The target was an SGNH hydrolase-type esterase domain-containing protein from Bacteroidota, or possibly one domain of it. Its site comprised a β-strand, the loops beyond that strand and the helices on either side. The binder was a 64-residue miniprotein.

Target sequence: MLVRFREDVINLKPKAVVILAGTNDIAENTGSYDPDFTFGNITSMVKLAQANNIKVVLASVLPASAFRWRTSVQDVPNKIMQLNERLKNYAREQKLVYLDYHSALKNDQNGLSEDMAPDGVHPTPAAYKIMASLAQEALRKVLK

Starting binder: MELFEGTMGFGDIEEADKALDEFLEYYEKAMKMDKKERRKARKAFRKKMRKKYPEHAFVADDED

Modelled complex:
Amino acid sequence: MLVRFREDVINLKPKAVVILAGTNDIAENTGSYDPDFTFGNITSMVKLAQANNIKVVLASVLPASAFRWRTSVQDVPNKIMQLNERLKNYAREQKLVYLDYHSALKNDQNGLSEDMAPDGVHPTPAAYKIMASLAQEALRKVLK
Amino acid sequence: MELFEGTMGFGDIEEADKALDEFLEYYEKAMKMDKKERRKARKAFRKKMRKKYPEHAFVADDED
């Protein structure tokens, strides 16, 4: 995501960007999860956007109870919540709008219900509709 | 397996509302496709949105 951020976002010169990142890192799709490295990559994208006069809406990582294709990754809800706490604090410190998908979608197990994600990780259209409504509300705060 | 993440850029609130609604319509259709057809549909949707909203980025985490 960071590697392509300039061509996918900066060069297109939007007035605002929504950034949703971290799930693939926690799932170890890109190698072993390093929380400081993942957080650093996310904050680097925020800093690049701000340096180019792009307003940032920072989204929380979606809830997940487990990654069924990589069961060696343990403690998934807590890893997600720990990253989200850092992201929320960063958004507060930088005065960014925080788009909290996690709180809106989580079930009692801090994951996604089957209605929201049949495989536990990929949102359905019903889940996306909730996410889109929250994103529209957040974007109204930065775009007028 | 790549998971849902990405960046979405917007120029104004009217375009943001329209773009998010258009993504929902695309997503409803794409979730009924097999993986091969879904990848093709994603690429076509991104090209369409870049042409329609040339100053705005539409990137999902399932890119290739």

The starting binder paired its first strand with target residues Lys15 to Leu20, reached into the loops with its N-terminus and laid its first helix along the target's C-terminal helix. All structures and effects on binding described here came from a prediction model, not from laboratory tests. Each candidate was built on the current lead, initially the starting binder, and compared with it.

The first candidate, Met1Tyr with Tyr27Phe, came out behind in the prediction. The binder's Tyr1 kept the methionine's contacts and added a hydrogen bond to target Asp119. Phe27 still rested on target Pro123 and Tyr128 but, having no hydroxyl, lost the hydrogen bond to the Pro123 backbone. That loss may have outweighed the gain.

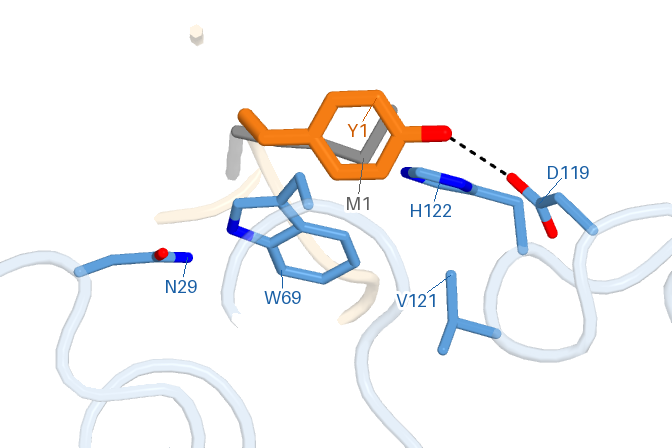
Met1Tyr near target Asn29, Trp69, Asp119 and His122, with the old side chain gray, the new one orange and target residues blue. Each close-up shows one of several predicted models, with close polar atoms joined by dashes; the discussion ignores those that don't recur across predictions.

Thr7Val with Glu55Lys came out ahead and became the current lead. On the binder's first strand, Val7 kept the threonine's contacts with target Met1, Phe5, Val9 and Ile19 and added Val17. Exchanging a hydroxyl for a methyl plausibly suited this nonpolar patch. Lys55, in a loop, lay against target Lys13 but near the like charge of Lys15, and its share of the gain was unclear.

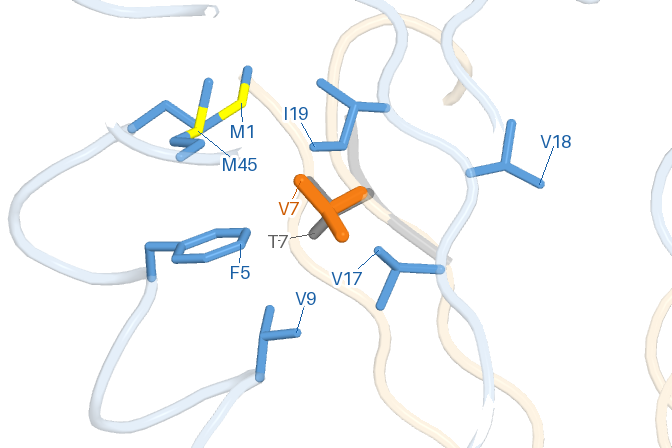
Thr7Val among target Met1, Phe5, Val9, Val17 and Ile19.

Combining Phe4Lys and Lys55Thr put the next candidate behind. In the binder's N-terminal loop, Phe4 had leaned on target Tyr128, whereas Lys4 only grazed target Leu20 and His122. A charged chain was probably a poor replacement for the ring, although Thr55 also gave up the packing against target Lys13.

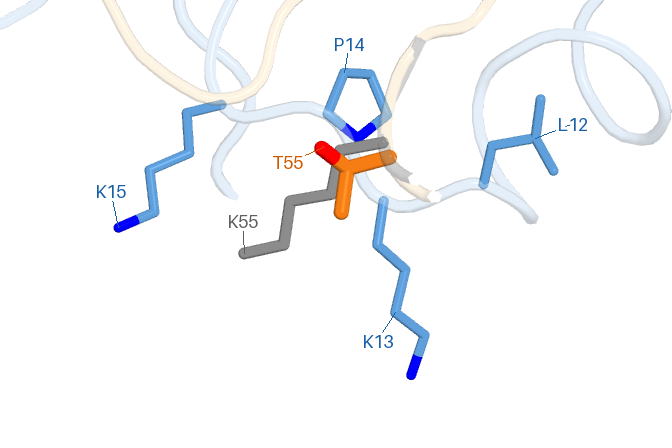
Lys55Thr beside target Leu12, Lys13, Pro14 and Lys15.

Val7Ile, Tyr27Arg and Lys55Asn together trailed the current lead in the prediction. Ile7 reached no target residue that valine had not, and Asn55 gained hydrogen bonds to the backbone of target Leu12 and Lys13. Arg27, however, lost the tyrosine's hydrogen bond and packing at target Pro123 and hardly reached Tyr128, the likeliest cause of the decline.

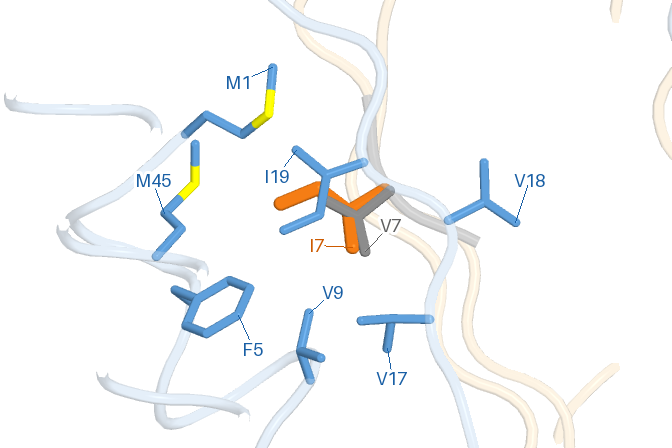
Val7Ile among target Met1, Phe5, Val9, Val17 and Ile19.

A candidate carrying Phe4Tyr and Leu24Lys also came out behind. Tyr4 stayed on target Tyr128 and added target Leu20. On the binder's first helix, Lys24 left the leucine's place against target Pro125 and Tyr128, retaining Lys129, touching Ser133 and hydrogen-bonding to Gln136. The new polar contact may not have repaid the lost hydrophobic cover.

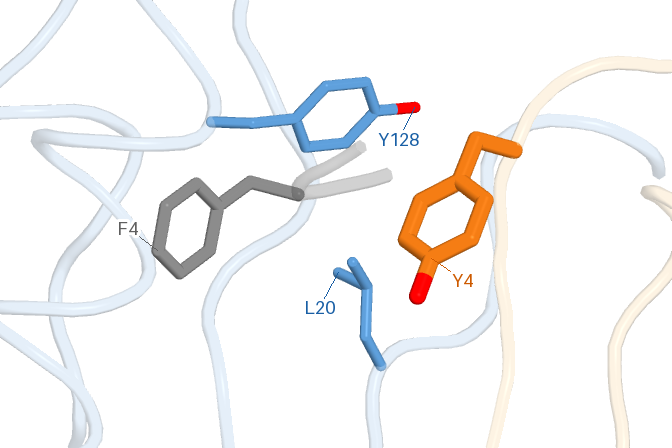
Phe4Tyr with target Leu20 and Tyr128, the old binder laid onto the new pose.

With Phe23His and Arg50Val, the prediction stayed about level, and the current lead was retained. His23, on the first helix, lay against target Tyr128 as phenylalanine had, while Val50, on the second, lost the arginine's contact with target Leu12. A more polar ring seemed tolerable at 23, and the arginine seemed dispensable.

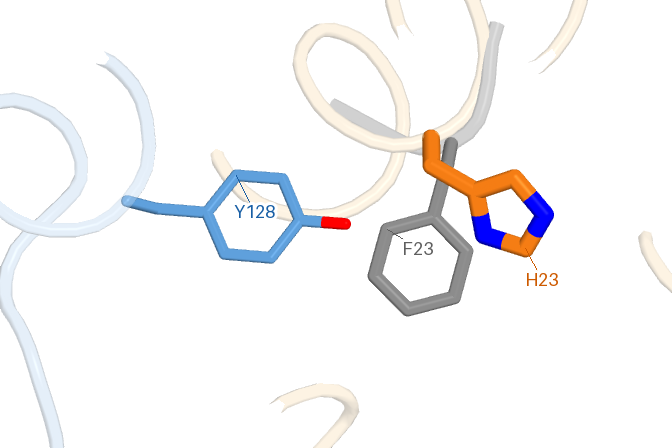
Phe23His against target Tyr128.

Ala16Arg with Val59Lys fell far behind. The model could not place this binder with confidence, so no new contacts could be read. Ala16, on the first helix, had just brushed target Leu139, and Val59, on the second strand, had sat against target Asp8 and Val9. Either long, charged replacement might have been hard to accommodate.

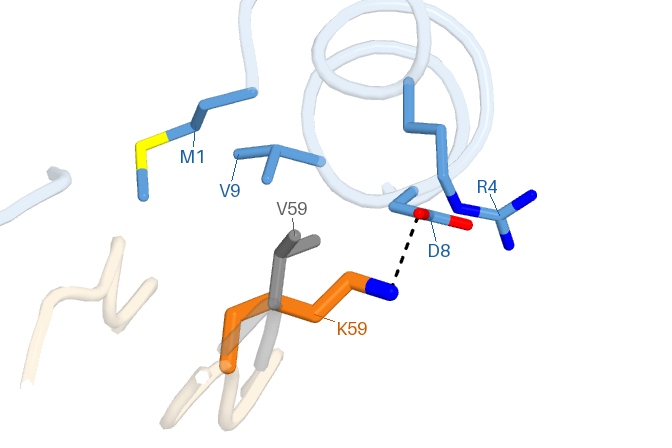
Val59Lys with target Met1, Arg4, Asp8 and Val9.

The pairing of Met1Glu and Lys55Leu came out roughly even and was not kept. The binder's first residue shifted from target His122 to Trp69 and made a backbone hydrogen bond to Asn29. Leu55 escaped the like charge of target Lys15 but lost the packing on Lys13. Unless the effects cancelled, neither original side chain was essential.

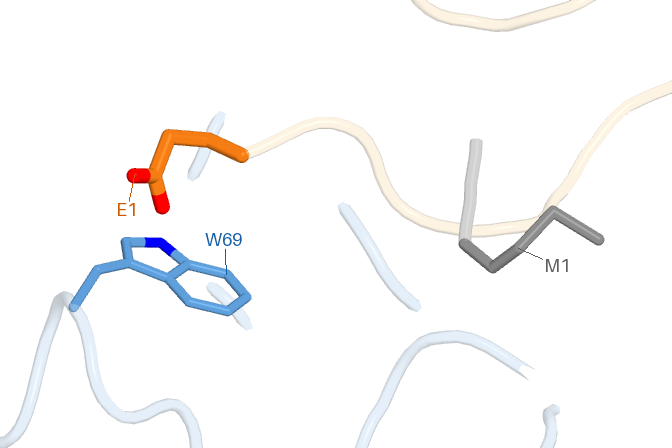
Met1Glu near target Trp69, the old binder laid onto the new pose.

The prediction placed Tyr27Phe, Glu28Asp and Arg50Asn, made together, far behind. Phe27 kept target Tyr128 but lost both its hydrogen bond and its packing at Pro123. The shorter Asp28 scarcely reached target Pro125, and Asn50 left target Leu12. Since losing that last contact had been tolerated with Val50, the loosened first helix was the more probable explanation.

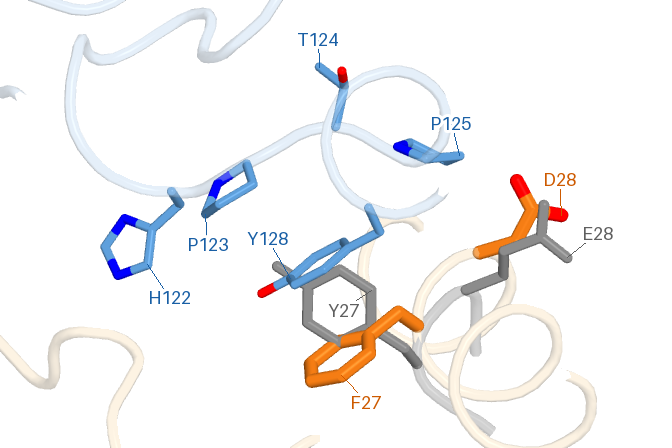
Tyr27Phe and Glu28Asp beside target Pro123, Pro125 and Tyr128.

Met1Ala with Met8Val came out behind. Much like Glu1 earlier, the binder's Ala1 traded target His122 for Trp69 and a backbone hydrogen bond to Asn29, while Val8 preserved the strand pairing with target Val18. These contacts did not explain the result, though elsewhere binder Glu5 lost its hydrogen bond to the side chain of target Thr23.

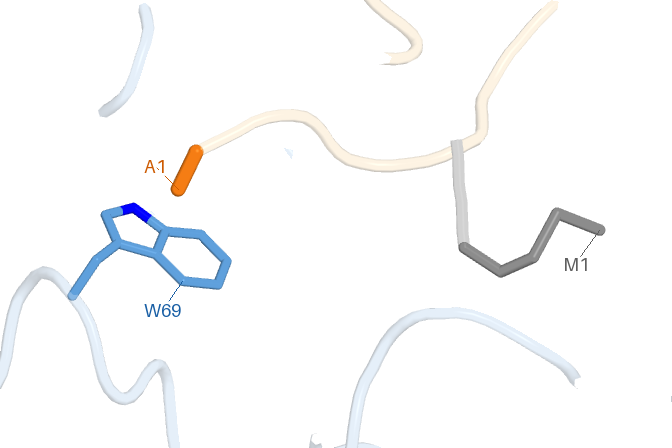
Met1Ala near target Trp69, the old binder laid onto the new pose.

Next came Glu5Met with Glu63His, which landed behind the current lead. The binder's Glu5 had hydrogen-bonded to the backbone of target Gly22, Thr23 and Asn24 and to the latter two side chains, as a carboxylate facing a loop's amide groups readily can. Met5 kept only the packing on target Leu20. A new contact between the binder's C-terminal His63 and target Asn29 apparently did not compensate.

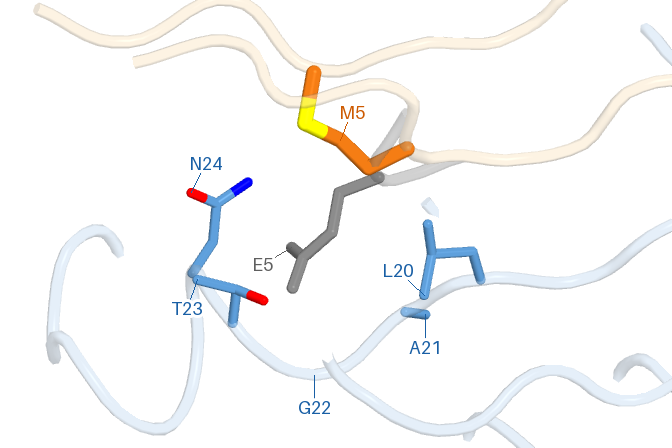
Glu5Met at the target segment from Leu20 to Asn24.

Glu2His, Glu5His and His56Phe jointly came out ahead, giving a new current lead. Where Glu2 had only skimmed target His122, His2 packed against target Asn24 and hydrogen-bonded to it. His5 touched target Leu20 and Thr23 but lacked the glutamate's hydrogen bonds, and Phe56, in a loop, remained as marginal to target Leu12 as the histidine. His2 may have offset the loss at 5, but no substitution could be credited alone.

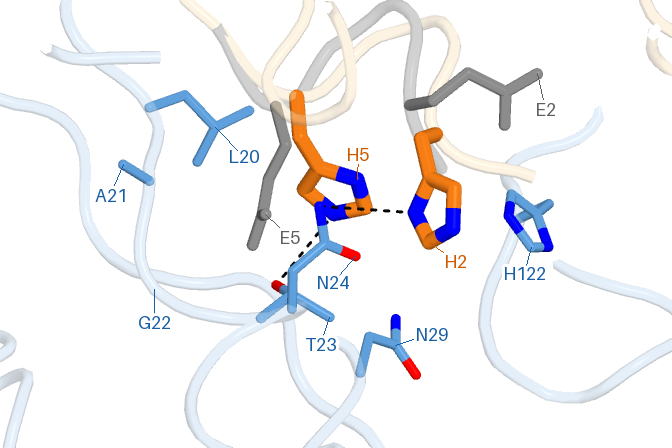
Glu5His and Glu2His with target Leu20, Thr23, Asn24 and His122.

The candidate with Phe4Val, Arg50Phe and Phe56Asp dropped far behind in the prediction. Phe4 had spanned target Leu20, Pro123 and Met131; the smaller Val4 reached only Pro123, and the binder's neighbouring His5 lost its packing too. Phe50 gained contact with target Leu12, which Asp56 still only grazed. An underfilled hydrophobic pocket was one plausible cause.

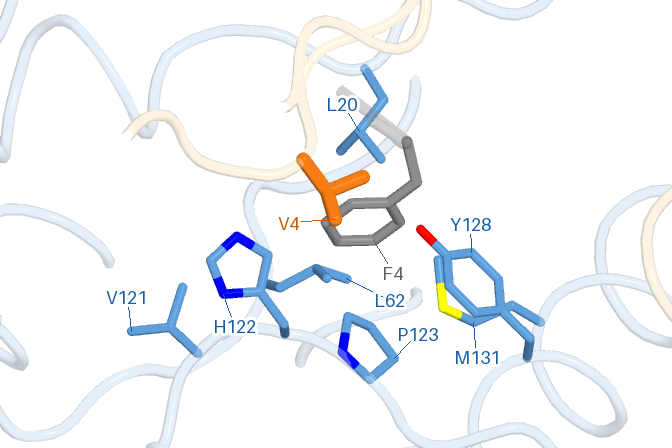
Phe4Val among target Leu20, Pro123, Tyr128 and Met131.

Phe4Ile with Ile13Leu was neither ahead nor behind, leaving the current lead in place. Ile4 contacted target Pro123, Tyr128 and Met131, suggesting that a sufficiently large aliphatic group could stand in for the ring. On the first helix, Leu13 held on to target Leu139 and Arg140 but not Lys144. The salt bridge from binder Asp17 to target Arg140 disappeared without evident net cost.

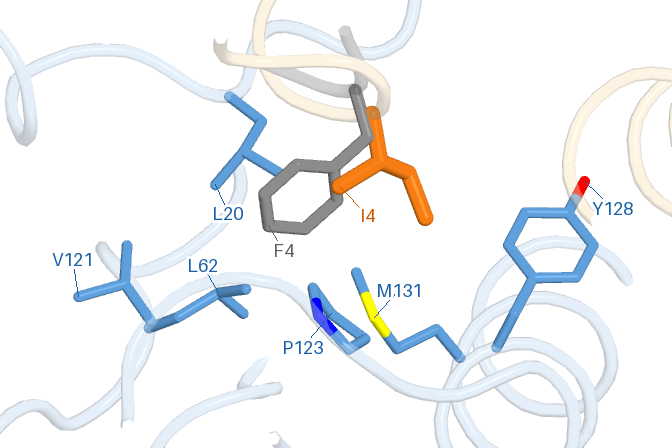
Phe4Ile among target Leu20, Pro123, Tyr128 and Met131.

His2Glu, Val7Thr and Phe56His, all returns to starting residues, came out far behind. Glu2 exchanged target Asn24 for a backbone hydrogen bond to His122, and position 56 stayed peripheral. Thr7 lost target Met1, Val9 and Val17 and hydrogen-bonded to the backbone of target Leu20, while binder Gly6 lost its pairing with that residue. The hydroxyl may have competed with the strand pairing, and neither position 2 nor 5 now bonded to Asn24.

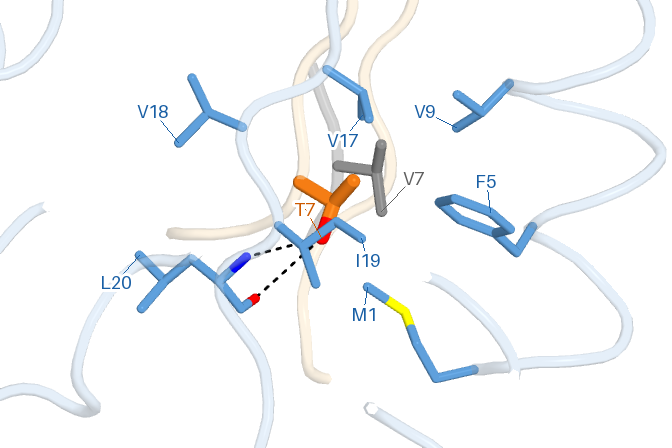
Val7Thr near target Phe5, Val17, Ile19 and Leu20.

Gly9Glu with Leu20Ala left the candidate far behind, with no reliable predicted arrangement. Gly9, in the binder's first strand, had passed by target Pro14, Ala16 and Val17, where a charged side chain may not have fitted. The binder's Leu20 had rested on target Gln136, and alanine could also have weakened the support of the first helix.

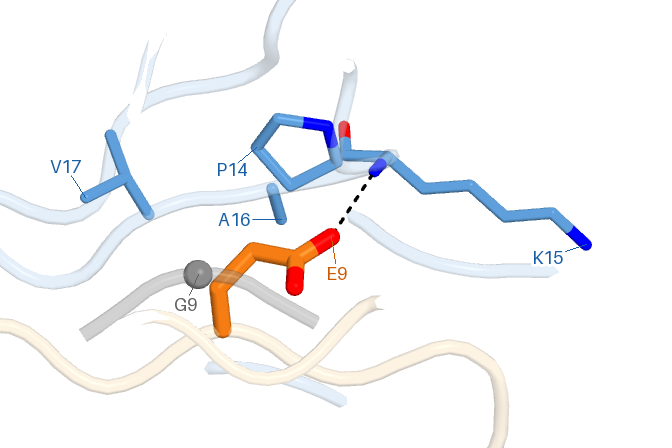
Gly9Glu beside target Pro14, Lys15, Ala16 and Val17.

For Gly6Ser with Gly11Pro, the prediction was again far behind the current lead. Ser6 still paired with target Leu20, and Pro11 made only glancing contact with target Lys15. Elsewhere, binder Met1 and His2 lost their hydrogen bonds to target His122 and Asn24. Glycine permits backbone angles that other residues resist, so strain at either end of the strand was possible, though the contacts did not establish it.

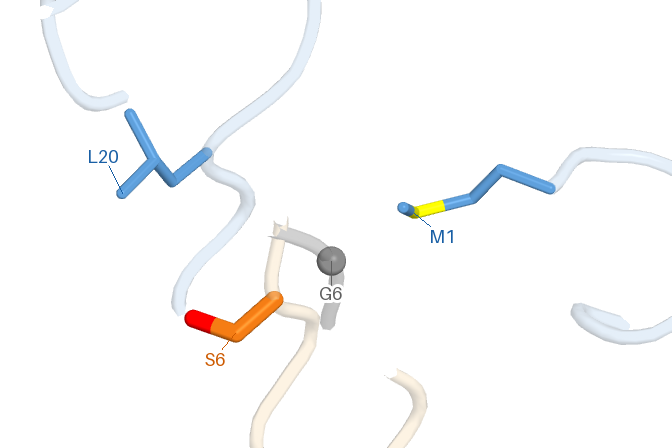
Gly6Ser near target Met1 and Leu20.

His5Glu with Ile13Met came out ahead in the prediction and became the current lead. Glu5 recovered hydrogen bonds to the backbone of target Gly22, Thr23 and Asn24 and to the Thr23 side chain. His2 stayed engaged, now bonding to Asn24 through its backbone and touching target Thr23 and Leu62. The flexible Met13 kept target Leu139 and Arg140 and exchanged Lys144 for Gln136 and Leu143. Both substitutions could have contributed.

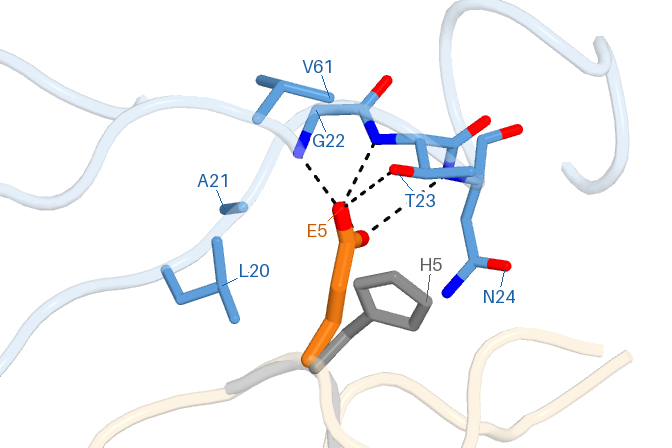
His5Glu with target Leu20, Ala21, Gly22, Thr23 and Asn24.

That candidate was the best overall, far ahead of the starting binder in the prediction and with a confidently modelled interface. It carried Glu2His, Thr7Val, Ile13Met, Glu55Lys and His56Phe, with the original Glu5 restored.

Final binder: MHLFEGVMGFGDMEEADKALDEFLEYYEKAMKMDKKERRKARKAFRKKMRKKYPKFAFVADDED

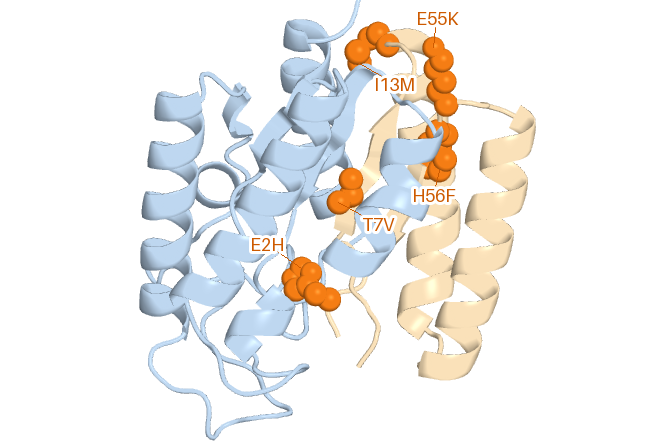
The whole final complex, with the target pale blue, the binder pale orange and side chains that differ from the start as orange spheres.

For this target, the predictions favored a binder strand paired through residues 6, 8 and 10 with target Lys15 to Leu20, and a valine at 7 facing the nonpolar patch of target Phe5, Val9, Val17 and Ile19. In the N-terminal loop, they favored histidine at 2 near target Asn24, a bulky hydrocarbon side chain at 4 against target Tyr128 and Met131, and glutamate at 5 to accept hydrogen bonds from the target's Gly22 to Asn24 loop. Along the first helix, the preferred set was methionine at 13 against target Leu139 and Leu143, leucines at 20 and 24, a ring at 23, and tyrosine at 27 with its hydroxyl on the backbone of target Pro123.

Because substitutions were always made in groups, these preferences remained inferences. On that basis, the predictions counselled against a small or charged residue at 4, a hydroxyl at 7, replacing Tyr27, replacing the binder's glycines at 6, 9 and 11, and long charged side chains at 16 and 59.